The target is a serine aminopeptidase S33 domain-containing protein from the FCB group of bacteria, possibly just one domain of it: MEYFDNKNYEFNTESKDGVYIIHGFTNTTYETRDLAKYLGGQGFYTKAINLPGHGTTPEDCNRTKFTDWIEFTEQGVAEMSSRCDNVFVIGISMGSDLALHLSSVFPLNAAVFASTVLEFKDFIGPRVLTPIFHRIVPFRDKRKSYPKAVRNNYDYLGYKVWPMSAVNEMRKLTNLVKKELPAVKCPALIIHSTKDILSLQSNISLVYDNISSEIKEKFIVHQANHNLFINNPDQEQIFQKINSFFNQFQRN

The starting binder is a nanobody of 126 residues: QVQLVESGGGLVQPGGSLRLSCAASGFTFDSDWGYFQGWFRQAPGQGLEAVAAIAVDDGETYYADSVKGRFTISRDNSKNTLYLQMNSLRAEDTAVYYCAAVEIYFFGYFLQLAYWGQGTLVTVSS

Folding the sequences together gives this model.
């Protein structure tokens, strides 16, 4: 199965330094498992799991609500907190939105916000058209949403279609998280690629300028696309940066 | 300059038919993107409702439940014109009808290409 993984991953389960790793919209642990393995090898207890409605079918995804993703990840972080002395969260794409939410409600040791999606090119489309159109268009082929120049050479992770009801739920999640940014206070590492065609570069400044963290850092890479944690030229430096950042905030 | 011009509205009795047209000028859709053209309507005192859409690239059509089996959306690519054939009209179909060009973007969000017509009034009344 191309770019799809329905398994969950845990590494180094005896460590008291836990890292909860959250994949992006329509994706799976395919994009997070290598990072989980790497940080496991660096001494962290790592956990990478498939979100509700992910790693199964696009129809399952269309049956989920954004509150299902929130509750699931809150439960995961709470469980990790009961076992670990230090708790870190990493999120990519929609997973970054969930990581921002978690950072606003839990006292995390640090967090990583990668390829964050909060604002879009056009606010009328997401605000007006998506809520109307998802009622009549339940699925759309992902390839048809990409420019012709990249369509045949882009790695489409997870589902091959956009589950449009779930897209509307992702919109609701982004609206909530934008309001929560001032409540984010943990040390924060914001990672983005200059070649990301899916998430606006302005989302970097949106997060950086609006979170209340005393320690916040941007890490900009120049060769990867939106998929920062798998099969890209910047992958090793991204993994090393995350490890070095988290090591600054381990207690004991 | 880009224009979308709706026509074909008017007064019709219940059970009657109308055919709406939306002529586009000053642009050509890039068929390599996930474009839709669609019909939307707004009844007095109501919000905007999606009625029907057609994907420009493959011709797939979509309809609101309230109009399925009665309305047919179509395109004439040689004339760059979108149509809505409305049959078995009911009083509740009374609305201003707009055509629009929309784009599906990354993550499946629709984008308006900033092209809306001025609207054409359809009144279904005895």

The site combines a greasy patch (target L129, I132, F133, I136 and V137), a positively charged stretch (R140, K144, K148 and R151) and a hydrophobic cluster around F120, W162, M170 and L198. The nanobody's framework rests on the greasy patch, aspartates in its CDR1 and CDR2 loops meet the charges, and CDR3 reaches the cluster. Numbering is sequential along each chain and follows no antibody scheme. Every structure here, and every verdict on whether binding rises, falls or holds, is computed rather than measured.

The first candidate is A55D, in CDR2, where the alanine only grazes target R140. The prediction is an improvement on the starting design. D55 forms salt bridges with target R140 and K144, so the gain probably comes from placing a negative charge within reach of two positive ones. This becomes the baseline, the best design so far, on which further mutations are made.

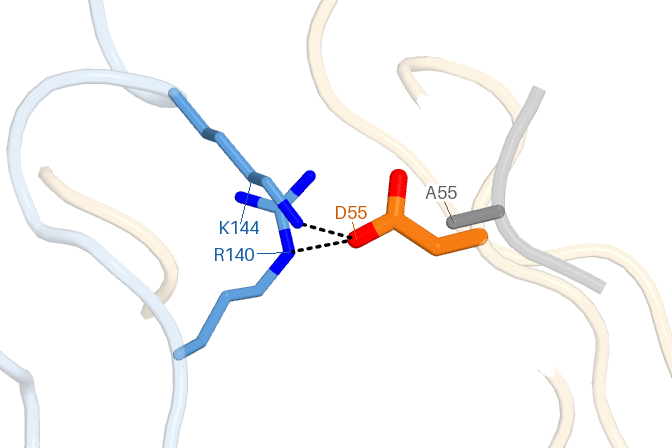
A55D beside target R140 and K144, with the old side chain gray, the new one orange and target residues blue. Here and below, any dashes link polar atoms that lie close in one sampled model; a bond that most other predictions lack is treated as absent in the text.

Next is G34D, at a CDR1 glycine that brushes target R140 and K144. Affinity is estimated to be close to the baseline's, and the mutation is set aside. D34 lies against target K144 and pairs with R151, but binder D57 loses its own bridge to R151. One charge pair may simply replace another.

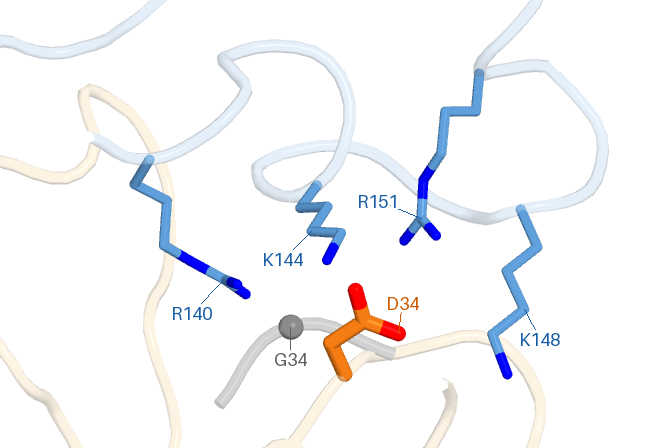
G34D with target R140, K144, K148 and R151.

W33F, D55Y, F110S and L111Y arrive together. Binder W33 touches target S145, D55 holds its salt bridges, F110 has no steady partner and L111 skims target D122. The computed call is that binding is sharply down. No reliable pose emerges, so contacts cannot explain the drop, though removing the charge at 55 is one suspect.

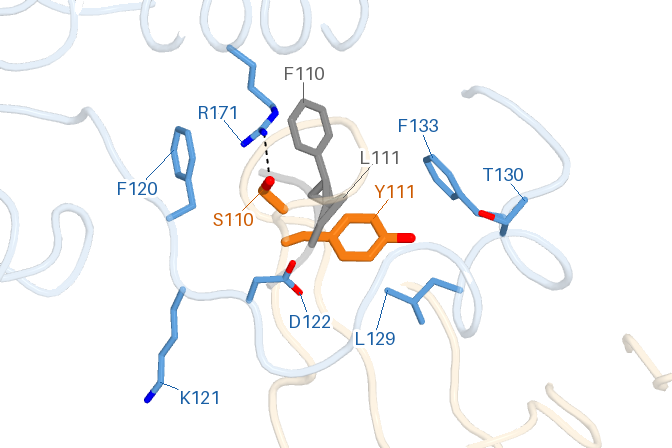
L111Y and F110S, with target residues including F120, D122, L129 and F133.

Another candidate combines F36L, V56S, F110Y and A114Y. Binder F36 rests on target F133, V137 and R140, while A114 just reaches target L129. Binder V56 and F110 make no lasting contact. The modelled interaction is strengthened, and all four mutations join the baseline.

Y110 now lies against target Y146 and P147, and Y114 against target D122 and G125. L36 keeps target V137 and R140, and S56 stays unengaged. The tyrosines plausibly help by covering more surface, but neither is tested alone.

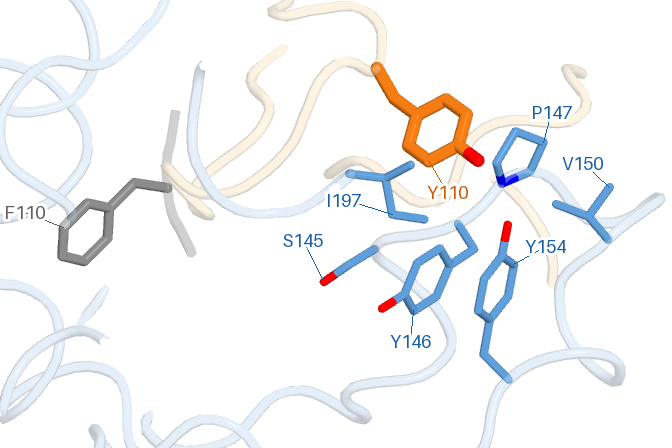
F110Y near target Y146, P147 and Y154, with the old binder laid onto the new pose.

A53I, V102L, F106L and F107I all alter hydrophobic contacts. Binder A53 touches target F133, and V102 touches both L129 and F133. In CDR3, F106 meets target F120, V167, M170 and R171, while F107 nestles among target F25, V117, F120, W162, M170 and L198. The prediction is a large regression. The pose shifts, L106 has no steady contact, and I107 retains only target W162 and L198. Positions 53 and 102 keep their partners, which points toward the missing rings as the likelier cause.

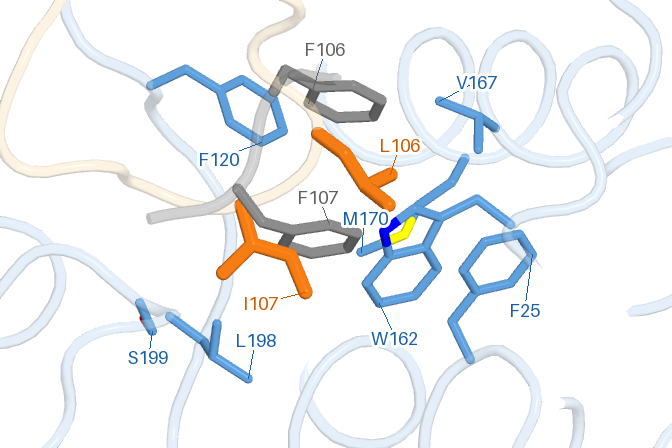
F107I and F106L amid target F25, F120, W162, M170 and L198.

Then come L36Q, Y62F, I104W and Y110M. On the target, binder L36 contacts V137 and R140, Y62 contacts I136 and V137, I104 contacts V137, R140 and M164, and Y110 contacts Y146 and P147. Estimated affinity is lower than the baseline's. Q36 and M110 make only glancing contacts, F62 loses target I136, and W104 loses target V137. Packing thins in several places, so the cost may be shared.

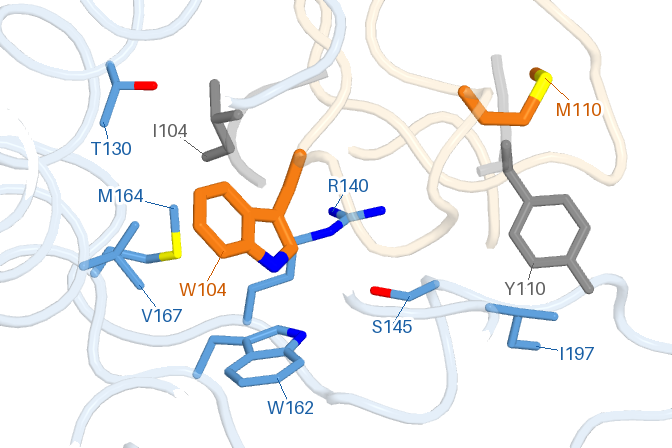
I104W and Y110M, with target residues including R140, W162 and M164.

Y105G, F106P, Y109L and Y110F rework CDR3. Binder Y105 hydrogen-bonds to target R140 and leans on K144, S145 and W162. Binder Y109 touches target D196, I197 and L200, with backbone hydrogen bonds to K121 and I197. F106 sits in the hydrophobic cluster, and Y110 on target Y146 and P147. Predicted binding is flat, and the baseline stays.

In a shifted pose, L109 takes over target F120 and V167, P106 meets target L198, and F110 moves to the greasy patch. G105 makes a backbone hydrogen bond to target S145. The loop seems to compensate by reassigning its hydrophobic residues.

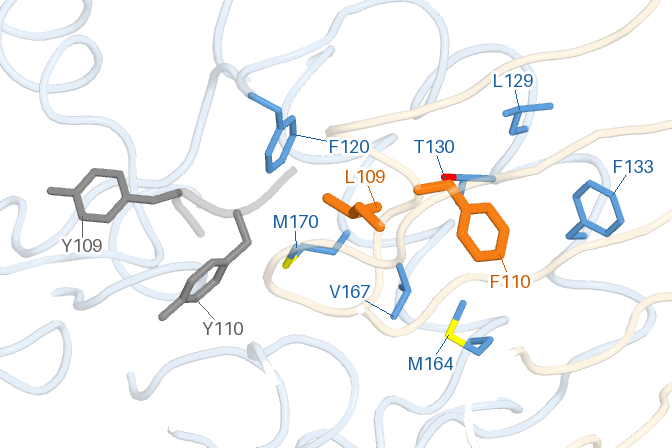
Y109L and Y110F near target F120, L129, F133 and V167, with the old binder laid onto the new pose.

Y62L and Y105W replace two tyrosines, the first on target I136 and V137, the second among target R140, K144, S145 and W162. The modelled interaction is greatly weakened. The complex has no trustworthy pose, which leaves the cause open: leucine may cover too little, or tryptophan may need too much room.

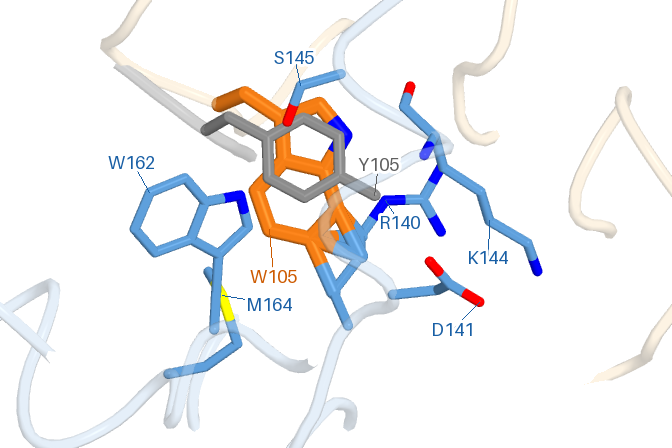
Y105W with target R140, K144, S145 and W162.

D32G removes a CDR1 side chain that now only skirts target P147, K148 and R151. The prediction is essentially no change, so D32 stays. Glycine still brushes target K148, suggesting that this aspartate contributes little despite the positive charges nearby.

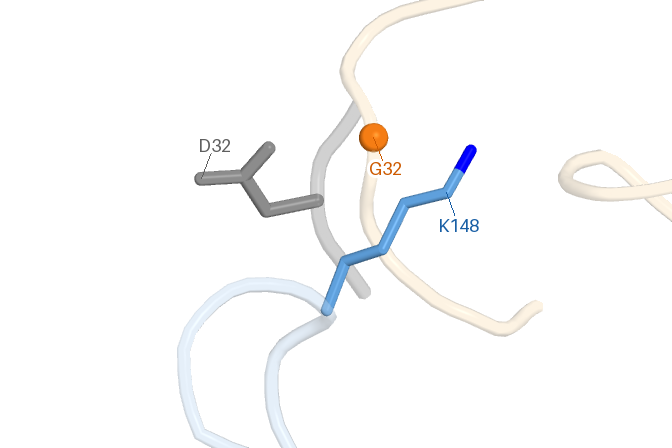
D32G beside target K148.

The next candidate carries D32E, D57E, Y105G and Y114N. Binder D32 is at the fringe, and D57 touches target K148 and pairs with R151. Y105 spans target R140, K144, S145 and W162, and Y114 covers target D122 and G125. Affinity is estimated to be near the baseline's, and nothing is carried forward.

E57 keeps the salt bridge and E32 gains a backbone hydrogen bond to target K148, while G105 and N114 largely disengage. The pose shifts, bringing binder F106 onto target Y146, I197 and L198, which may offset the losses.

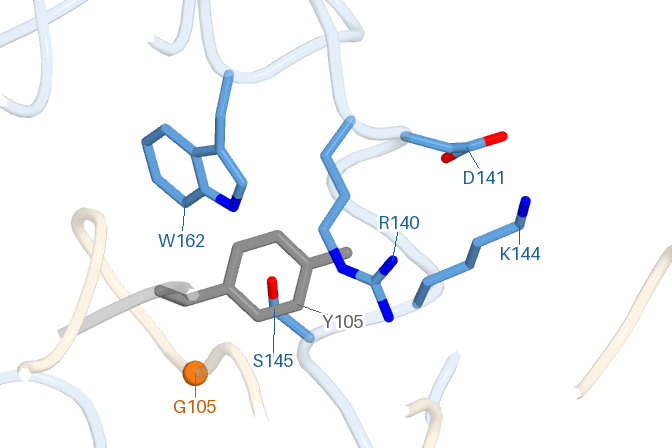
Y105G with target R140, K144, S145 and W162.

D55W and Y109V change the aspartate bridging target R140 and K144 and the tyrosine lying along target D196, I197 and L200. Here the computed call is that binding is down. W55 rests on target V137 and R140 but cannot form salt bridges, and V109 keeps only target I197. Either loss could matter, even though binder D57 picks up a bridge to R140.

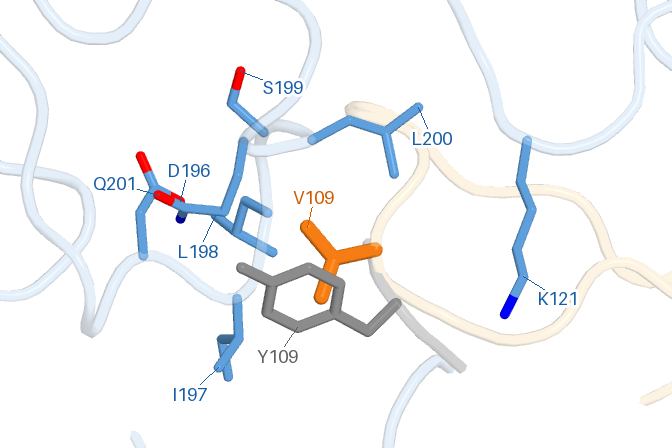
Y109V with target K121, D196, I197 and L200.

F107Y adds a hydroxyl to the ring set deep in the target's hydrophobic cluster. The predicted interaction is preserved, and the baseline keeps phenylalanine. Y107 contacts only target W162 and L198, while neighbouring binder F106 picks up target F25. The two rings may be able to share the work.

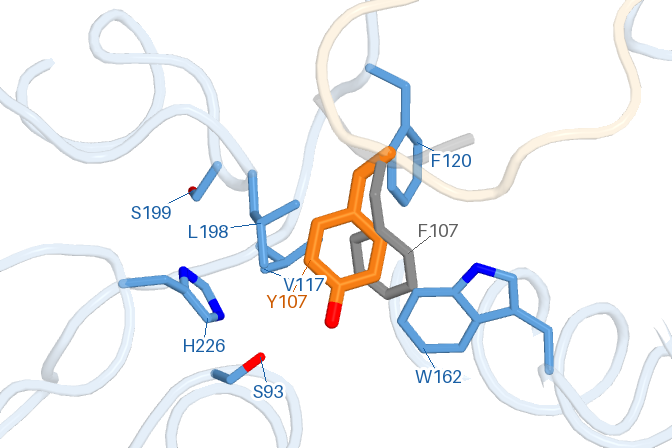
F107Y among target V117, F120, W162 and L198.

Y62M, Y105N, F107L and Y109W swap four aromatic residues. Their target partners include I136 and V137 for Y62, R140 and W162 for Y105, the hydrophobic cluster for F107, and D196, I197 and L200 for Y109. The result is a predicted regression. M62 keeps only target V137, N105 only S145, L107 only W162 and W109 only I197. Reduced packing is a likely reason, with no single mutation isolated.

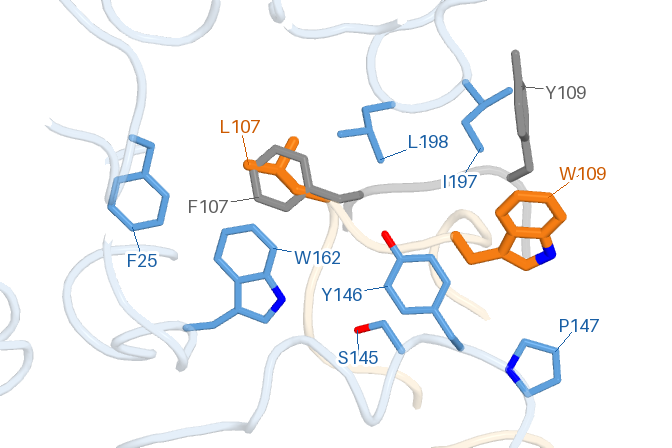
Y109W and F107L near target F25, W162, I197 and L198, with the old binder laid onto the new pose.

Now consider L36I, F106T, F107V and Q112L. Binder L36 touches target V137 and R140, the two phenylalanines fill the cluster, and Q112 meets target D122. Estimated affinity falls below the baseline's. T106 moves to target S145 and W162, V107 holds just W162 and M170, I36 hardly reaches R140, and L112 finds P126. The short, branched side chains at 106 and 107 probably fill the cluster less well, although the other mutations may contribute.

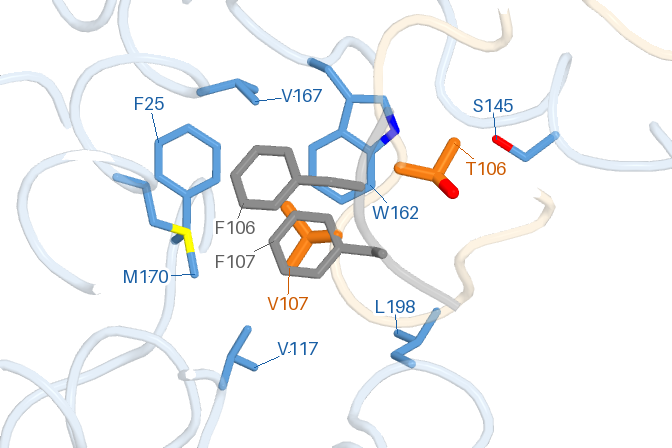
F107V and F106T with target F25, S145, W162 and M170.

G34D is paired with V102F. Binder G34 lightly touches target R140, K144 and R151, and V102 sits on target L129 and F133. Predicted binding is up, and both mutations enter the baseline.

F102 presents a larger surface to the same partners. D34 lies against target K144 and bridges to R151, while binder D57 gains a salt bridge and S31 a backbone hydrogen bond, both to target K148. Since G34D alone was neutral, the new ring is a tempting explanation, but that test used an earlier baseline and the credit remains uncertain.

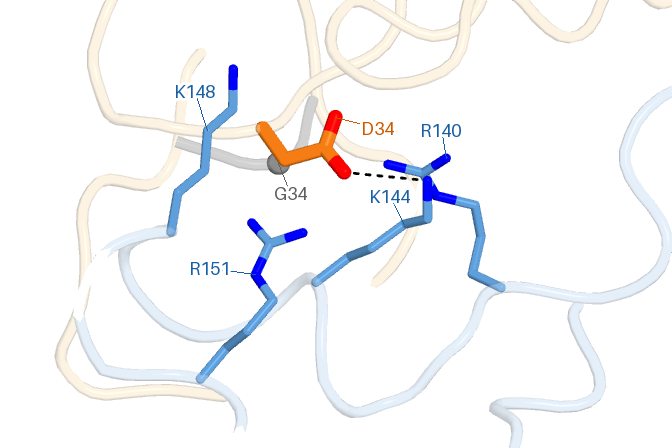
G34D beside target R140, K144, K148 and R151.

Y62I changes only the CDR2 tyrosine resting on target I136 and V137. The modelled interaction is greatly weakened. I62 still touches both residues, so its own contacts do not explain the drop. Elsewhere, binder L36 loses target V137 and binder A53 loses target F133, hinting that the tyrosine helps seat this face of the nanobody.

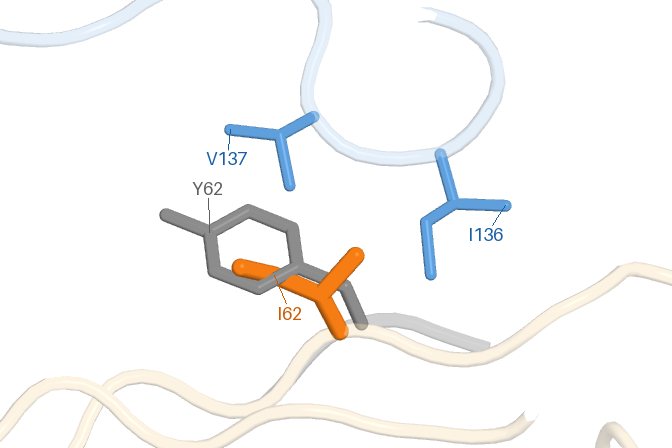
Y62I beside target I136 and V137.

The best design overall carries G34D, F36L, A55D, V56S, V102F, F110Y and A114Y. It is predicted to bind far better than the start, with moderate confidence in the modelled interface. Its sequence is: QVQLVESGGGLVQPGGSLRLSCAASGFTFDSDWDYLQGWFRQAPGQGLEAVAAIDSDDGETYYADSVKGRFTISRDNSKNTLYLQMNSLRAEDTAVYYCAAFEIYFFGYYLQLYYWGQGTLVTVSS

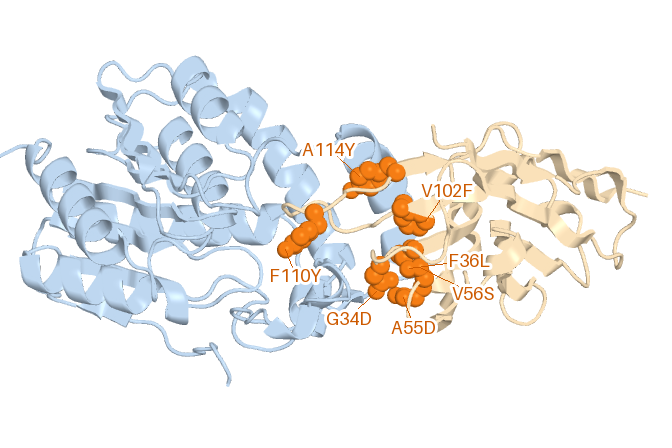
The final complex, with the target pale blue, the binder pale orange and side chains that differ from the start as orange spheres.

For this target, the predictions favor acidic side chains that can reach its R140, K144, K148 and R151. Binder D55 has the clearest support, and D34, D57, D58 and E103 complete the network. Extra charge seems to add little if it merely takes over a neighbour's partner. On the greasy patch, the favored design places hydrophobic framework residues F40, L48 and A50 alongside L36, F102 and especially Y62, with Y110 and Y114 extending the contact toward target Y146 and D122.

In the hydrophobic cluster, the predictions lean toward aromatic rings at binder 106 and 107. Tyrosine is tolerated at 107, and a rearranged loop can do without the rings at 105 and 106. The changes to avoid are replacing Y62, trading D55 for a bulky aromatic, and putting an aliphatic residue at 107. Every candidate containing one of these has weaker predicted binding, though only Y62I shows the cost on its own.